The target is the polar-differentiation response regulator DivK from Pseudoalteromonas.

Target sequence: MCEEQTITPPDLNHLSILIAEDNALNTVIIKAMMEATNATLHFVTNGADAVEQFTALSPDLILMDIQIPKMDGMEACRRIKSENADVPIIAITANMMKNDVLNYHRIGFNSHIAKPIDKNVLYKTLKGFVDNSNVLDD

Starting nanobody, numbered sequentially: EVQLQESGGGLVQAGGSLRLSCAASGSIFRLSSVGWYRQAPGKQREVVAVIKALGSTEYVDSVKGRFTISRDNAKNTVYLQMNSLKPEDTAVYYCNVKPGFPDGPEEWGKGTLVTVSS

The two are predicted to dock like this:
């Protein structure tokens, strides 16, 4: 069995990242993975706090669990995008059917990550947000 | 929403130096590649220099060794230091911010004129 390609964490020490997750185990796992990036991390446990902290902190990037209490992640994304359409929001979700993915994009999510979170998928996704397609090519 | 404010253009003698600045507003600057493009009269806009979100740089061959791009993420500002200027460098210089994700807002500055006299 070949070992899959391991993706090293990007160095994101210049970024502030807001993470919305209400499950304590998931929070520990995500925190460990994200600390390896050196980003400044802010955690909230519900959608209403995500909207409030977005306004207060102006984060560069948001990781949003879809199923969080008080205000779900879909509504939180909608409200955050109505305030600032430019901030990228990544959905964290167990629901990866084609129709669900199309709906996340329609709502305003810029990308999505399947649960359970795979470290290599997380880092590849984050790298995609800091890579430049604006390069000098032939 | 990203807004770009360019400065530093002007008239300079050949062999001289100029420093262009581009201040960006908004939350996506630190996720974006930032670059300088130029357009001489009657020509297509061409890339001059790009600095990626993670700090790597690329230059068009005609400016290598003379121009240096840098960024200050704390100030959301990108710089282009232009040394040993030539009349061929005369153009309108545009700042560009391009996020790494496909639906991100690419923005262009209004341009700043650089004129290099012989």
């Amino acid at each position: 069995m070949c070992e899959e390609q391991t993706i090293t964490p990007p160095d994101l020490n210049h970024l502030s990242i807001l993470i919305a997750e209400d499950n304590a185990l998931n929070t520990v796992i995500i925190k460990a993975m994200m600390e390896a990036t050196n980003a400044t991390l802010h955690f909230v446990t519900n959608g209403a706090d995500a909207v409030e902290q977005f306004t207060a902190l102006s984060p560069d990037l948001i990781l949003m669990d879809i199923q969080i209490p008080k205000m779900d992640g879909m509504e939180a994304c909608r409200r955050i995008k109505s305030e600032n359409a430019d901030v990228p929001i990544i959905a964290i979700t167990a629901n990866m059917m084609k129709n669900d993915v199309l709906n996340y994009h329609r709502i305003g999510f810029n990308s999505h990550i399947a649960k359970p979170i795979d470290k290599n998928v997380l880092y590849k996704t984050l790298k995609g947000f800091v890579d430049n397609s604006n390069v000098l090519d032939d | 929403e990203v807004q770009l404010q360019e400065s530093g253009g002007g008239l300079v003698q050949a062999g001289g130096s100029l420093r262009l600045s581009c201040a960006a507003s908004g939350s996506i600057f630190r996720l974006s590649s930032v670059g300088w493009y130029r357009q001489a009269p009657g020509k297509q806009r061409e890339v001059v220099a790009v600095i990626k979100a993670l700090g790597s740089t690329e230059y068009v061959d005609s400016v290598k060794g003379r121009f240096t791009i840098s960024r200050d993420n704390a100030k959301n500002t990108v710089y282009l230091q232009m040394n040993s200027l030539k009349p061929e460098d005369t153009a309108v210089y545009y700042c560009n911010v391009k996020p790494g994700f496909p639906d991100g807002p690419e923005e262009w500055g209004k341009g700043t004129l650089v004129t290099v006299s012989s």

All structures and binding effects described here are computed, and none come from measurements.

## Variant 1

With G to S at position 26 and S to L at 33, both in CDR1, the binder is predicted to hold the target more tightly than the starting design, our first reference. S33 only grazed the target's C-terminal tail, whereas L33 packs against target N132 and V135. The backbones of binder L33 and A53 also gain hydrogen bonds to N132. S26 makes no lasting contact, so the leucine is the likelier contributor. Both mutations carry forward.

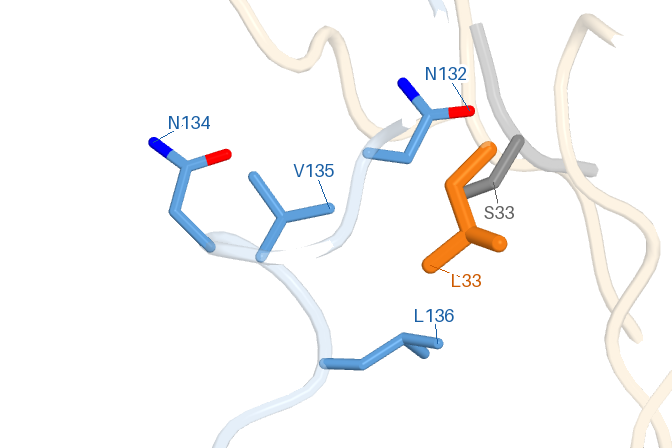
S to L at 33 near target N132, N134 and V135, with the old side chain gray, the new orange and target residues blue. Here and below, any dashes link polar atoms that lie close in one sampled model; the description keeps to bonds found in a majority of the models.

## Variant 2

Swapped into the reference, D to L at position 103 in CDR3 severely impairs predicted binding. The aspartate hydrogen-bonds to H105 on a target helix, which a leucine side chain cannot do. That loss may be why no reliable pose emerges. The reference stands.

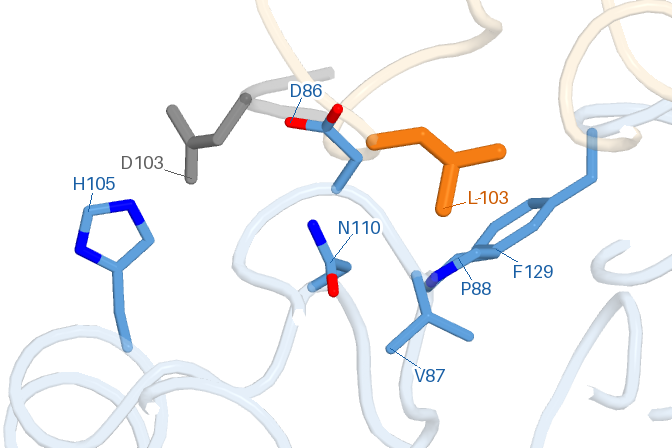
D to L at 103, overlaid on the earlier pose, near target H105 and N110.

## Variant 3

Together, I to L at 28, S to H at 32, A to Y at 53 and E to L at 58 likely disfavor complex formation strongly, and are dropped. Binder A53 in CDR2 sits against target V130, where a tyrosine might not fit, but without a dependable pose the four mutations cannot be separated.

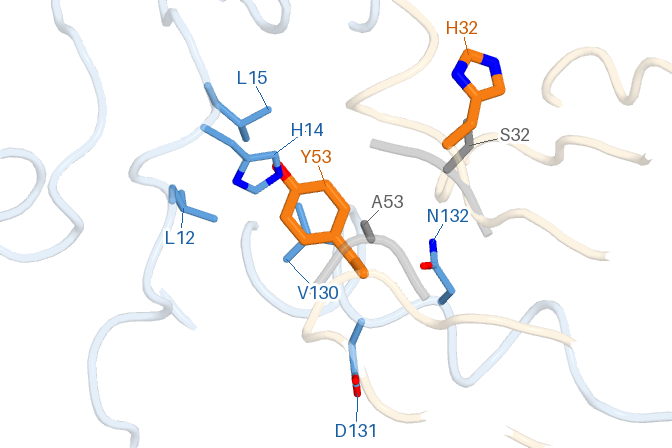
A to Y at 53 and S to H at 32, overlaid on the earlier pose, near target V130 and N132.

## Variant 4

After Y to R at 59, D to L at 103 and P to V at 105, the modelled grip is tighter, and this becomes the reference. L103 packs on target H105 without the hydrogen bond, V105 eases away from target D86, and R59 has no steady partner. Elsewhere, binder K52 gains a hydrogen bond to target S133, and the G100 backbone one to target N134.

The leucine that fared so badly alone is now accommodated, so the aspartate is not indispensable. Replacing the nearby proline may let CDR3 settle differently, though a role for R59 cannot be excluded.

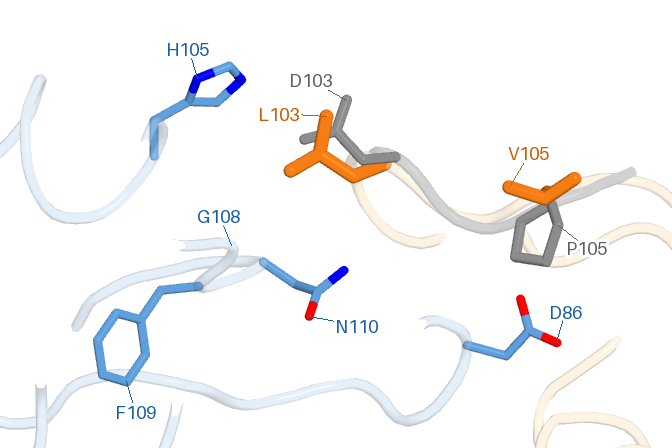
D to L at 103 and P to V at 105 near target D86 and H105.

## Variant 5

Combining S to G at 26, R to Y at 59 and F to N at 101 sharply weakens predicted binding, so the reference stays. The first two undo mutations with little or no target contact. Binder F101, however, lies against target P88, N110 and F129. A small polar amide would replace that ring poorly, making it the main suspect for the uncertain pose.

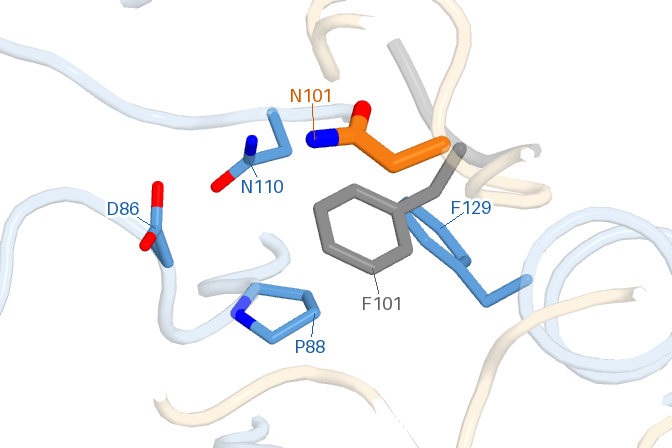
F to N at 101 near target P88, N110 and F129.

## Variant 6

The set I to T at 28, L to I at 31, E to A at 58 and G to T at 100 is predicted to favor complex formation, and gives a new reference. I31 keeps the contact with target L15 but trades P88 for F129 and V130, a hydrophobic patch that seems to suit its branched shape. T100 packs and hydrogen-bonds with target N132, replacing glycine's backbone bond to N134. T28 still rests on target D86, and A58 settles against target L136.

The tail contacts shift too: binder L33 moves from V135 and L136 to N134, framework V47 packs on L136, and K52 exchanges its S133 bond for a salt bridge to D137. No single mutation can claim the gain.

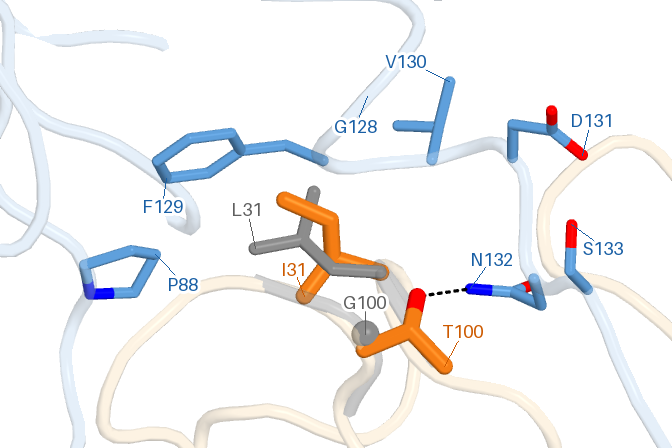
L to I at 31 and G to T at 100 near target F129, V130 and N132.

## Variant 7

After I to L at 31, L to S at 33 and A to E at 58, the binder is expected to hold on far more loosely, and the reference is kept. These reversions alter the residues facing target F129 and V130, N132 and N134, and L136, respectively. The model cannot place the binder with confidence, perhaps because several packing contacts are disturbed at once.

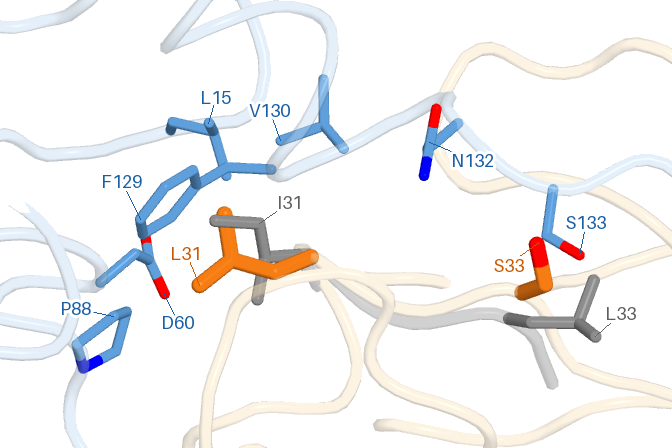
I to L at 31 and L to S at 33 near target L15, F129 and N132.

## Variant 8

Introducing S to G at 27, L to F at 33 and L to I at 54 greatly impairs computed binding, leaving the reference unchanged. Glycine lacks the hydroxyl that can bond to target N84, while the other two mutations reshape the packing against target N132, N134 and V130. With no trustworthy pose, any of them could be responsible.

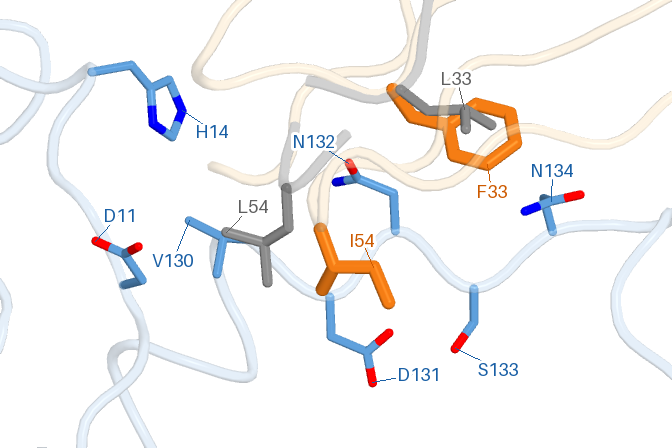
L to I at 54 and L to F at 33, overlaid on the earlier pose, near target V130, N132 and N134.

## Variant 9

S to N at 27, R to K at 30 and K to Q at 52 likely disfavor the complex heavily, and none is kept. They look conservative, yet no clear pose survives. Glutamine cannot form binder K52's salt bridge to target D137, lysine may not reproduce R30's pairing with target D60, and asparagine changes the reach toward target N84.

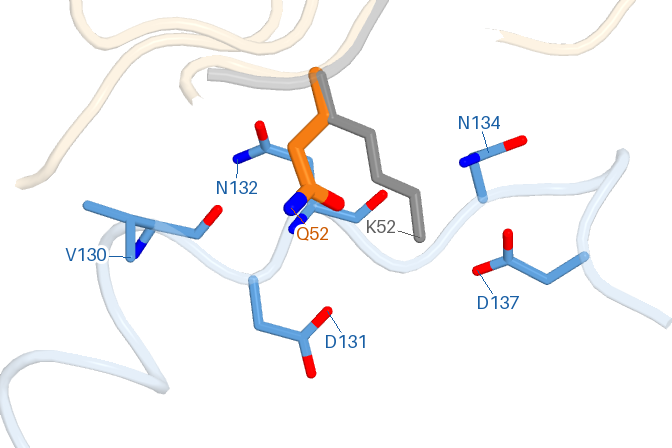
K to Q at 52, overlaid on the earlier pose, near target N132 and D137.

## Variant 10

With I to F at 31, S to T at 32, V to G at 50 and F to W at 101, predicted binding is much looser and the pose unresolved. Binder I31 and F101 both touch target F129, so enlarging both may crowd that patch. Glycine at 50 could also weaken the nanobody's own strand. The reference holds.

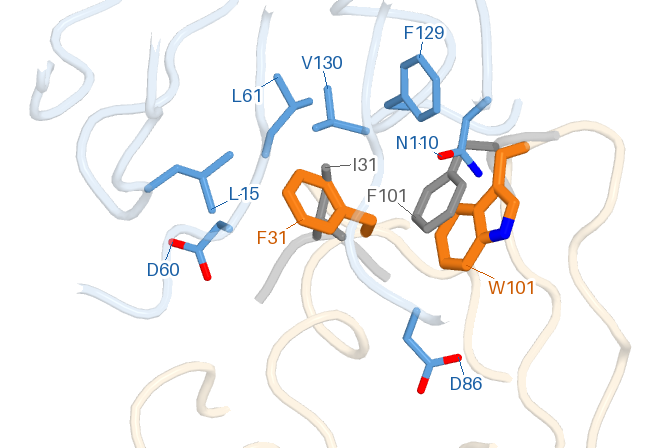
I to F at 31 and F to W at 101 near target L15, N110 and F129.

## Variant 11

Swapping in just I to L at 31 and L to S at 33 badly impairs predicted binding, and both are discarded. The binder docks differently: L31 leaves target L15, F129 and V130 for D86, P88 and N110, and S33 has no stable contact. The loss in variant 7 therefore did not require the mutation at 58, and this CDR1 pair appears to help set the binder's orientation.

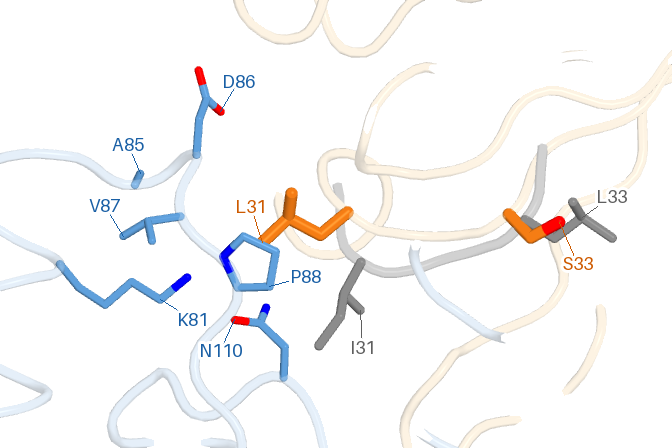
I to L at 31 and L to S at 33, with the old binder overlaid on the new pose, near target D86, P88 and N110.

## Variant 12

I to V at 31 with K to N at 52 is predicted to disfavor the complex strongly, so the reference remains. Valine offers less surface to the target's hydrophobic patch, and asparagine has no charge to pair with target D137. Either could explain why the binder finds no convincing placement.

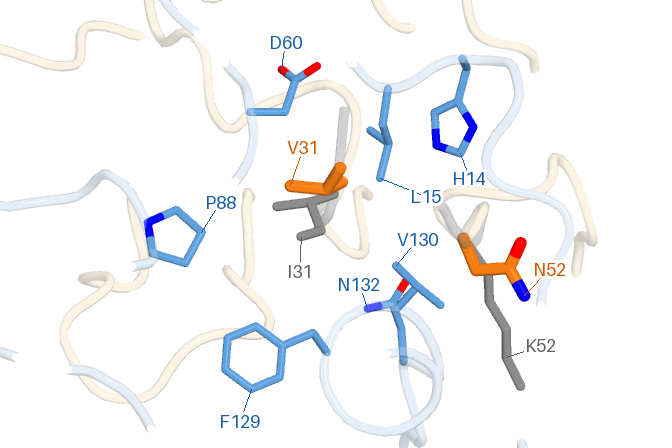
I to V at 31 and K to N at 52, overlaid on the earlier pose, near target L15, F129 and N132.

## Variant 13

After T to K at 28, S to Q at 32, K to Y at 52 and P to S at 102, the expected hold is far weaker, and the set is dropped. Again the charge facing target D137 is gone. Binder P102 packs on target F129 and bonds through its backbone to N110, an arrangement serine may loosen. No firm pose is available to test either idea.

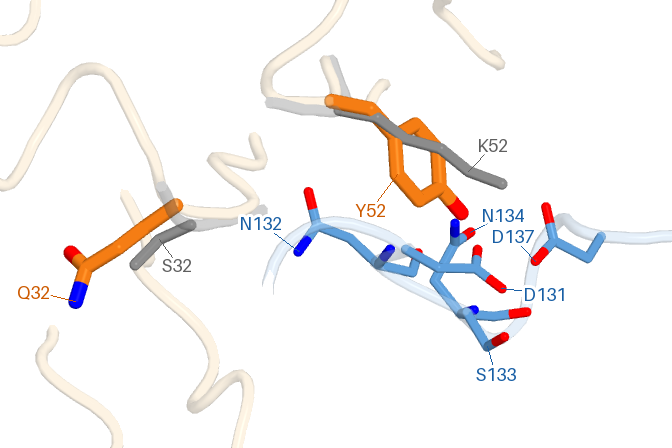
K to Y at 52 and S to Q at 32, overlaid on the earlier pose, near target N132 and D137.

## Variant 14

Bringing in S to E at 27, S to D at 32 and L to F at 103 markedly impairs modelled binding, and the reference stays. The pose is unreliable, but added negative charge may suit this acidic surface poorly, particularly at 27, which faces target N84, close to D86. Phenylalanine also puts more bulk against target H105.

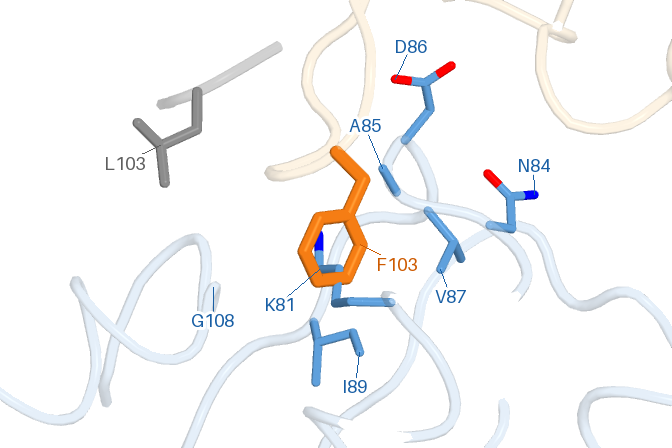
L to F at 103, overlaid on the earlier pose, near target D86 and G108.

## Variant 15

A to S at position 53 likely favors complex formation, and becomes the reference. Serine keeps alanine's backbone hydrogen bonds to target H14 and N132, adds a side-chain bond to H14, and packs on V130. This mutation stands alone, so the gain is its own, plausibly because a hydroxyl reaches a polar partner with little extra bulk.

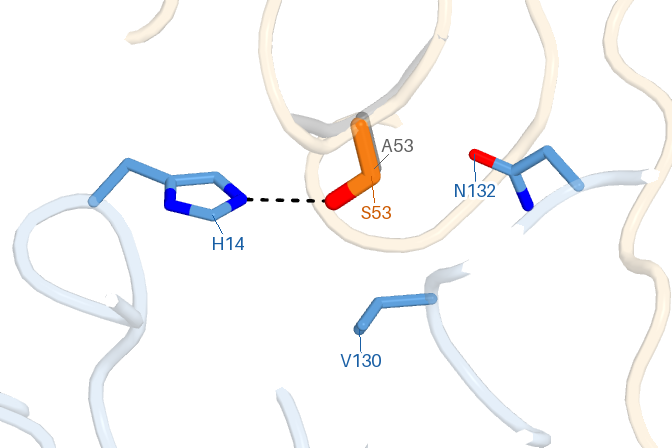
A to S at 53 near target H14, V130 and N132.

## Variant 16

After L to E at position 33, the binder is predicted to hold on much more loosely, with no credible pose. Leucine packs against target N132 and N134. Glutamate presumably packs less well and brings a negative charge toward a tail containing D131 and D137. L33 stays.

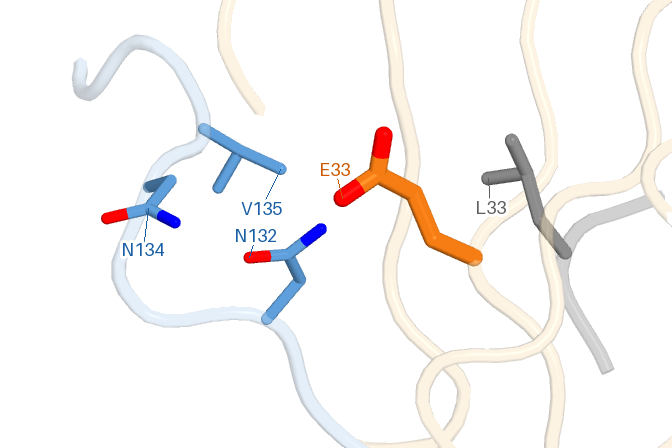
L to E at 33 near target N132, N134 and V135.

## Variant 17

Swapped into the reference, L to Y at position 33 impairs predicted binding, though less drastically than glutamate, and is not kept. Tyrosine hydrogen-bonds to target D131 and packs on D131 and V135, while binder T100 gains a bond to the target F129 backbone. But binder I31 loses target F129 and N132, and K52 loses its packing on N132. The larger ring seems to win its contacts at its neighbors' expense.

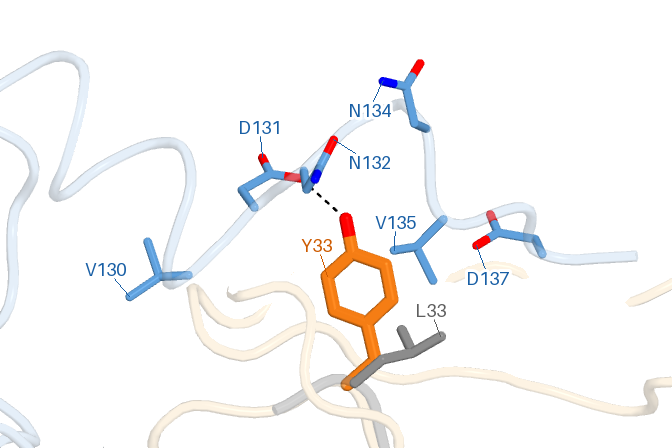
L to Y at 33 near target D131, N132 and V135.

## What the target wants

Variant 15 is the best design overall, with a confidently modelled interface and far better predicted binding than the start.

Final sequence: EVQLQESGGGLVQAGGSLRLSCAASSSTFRISLVGWYRQAPGKQREVVAVIKSLGSTARVDSVKGRFTISRDNAKNTVYLQMNSLKPEDTAVYYCNVKPTFPLGVEEWGKGTLVTVSS

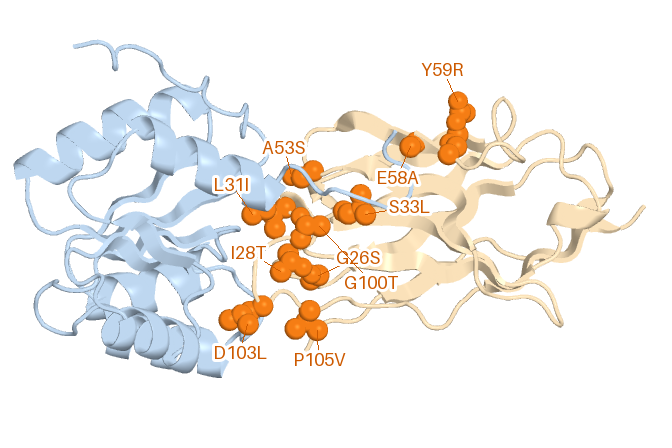
The final complex, with the target pale blue, the binder pale orange and side chains that differ from the start as orange spheres.

The predictions favor hydrophobic cover for target L15, P88, F129 and V130, supplied by binder I31, L54, F101 and P102. Along the target's tail, they favor leucine at 33 and threonine at 100 against N132, with V47 and A58 against L136. Around these sit polar partners: binder S53 for target H14, S27 for N84, and positive R30 and K52 for D60 and D137. The evidence is most direct at 33 and 53, since most other preferences rest on contacts and grouped mutations.

The predictions argue against glutamate or tyrosine at 33, and against leucine at 103 without its accompanying mutations. More tentatively, they discourage neutralizing K52, resizing I31 or F101, and adding acidic residues to CDR1, against a target whose D86 already lies close to the like charge of binder E107.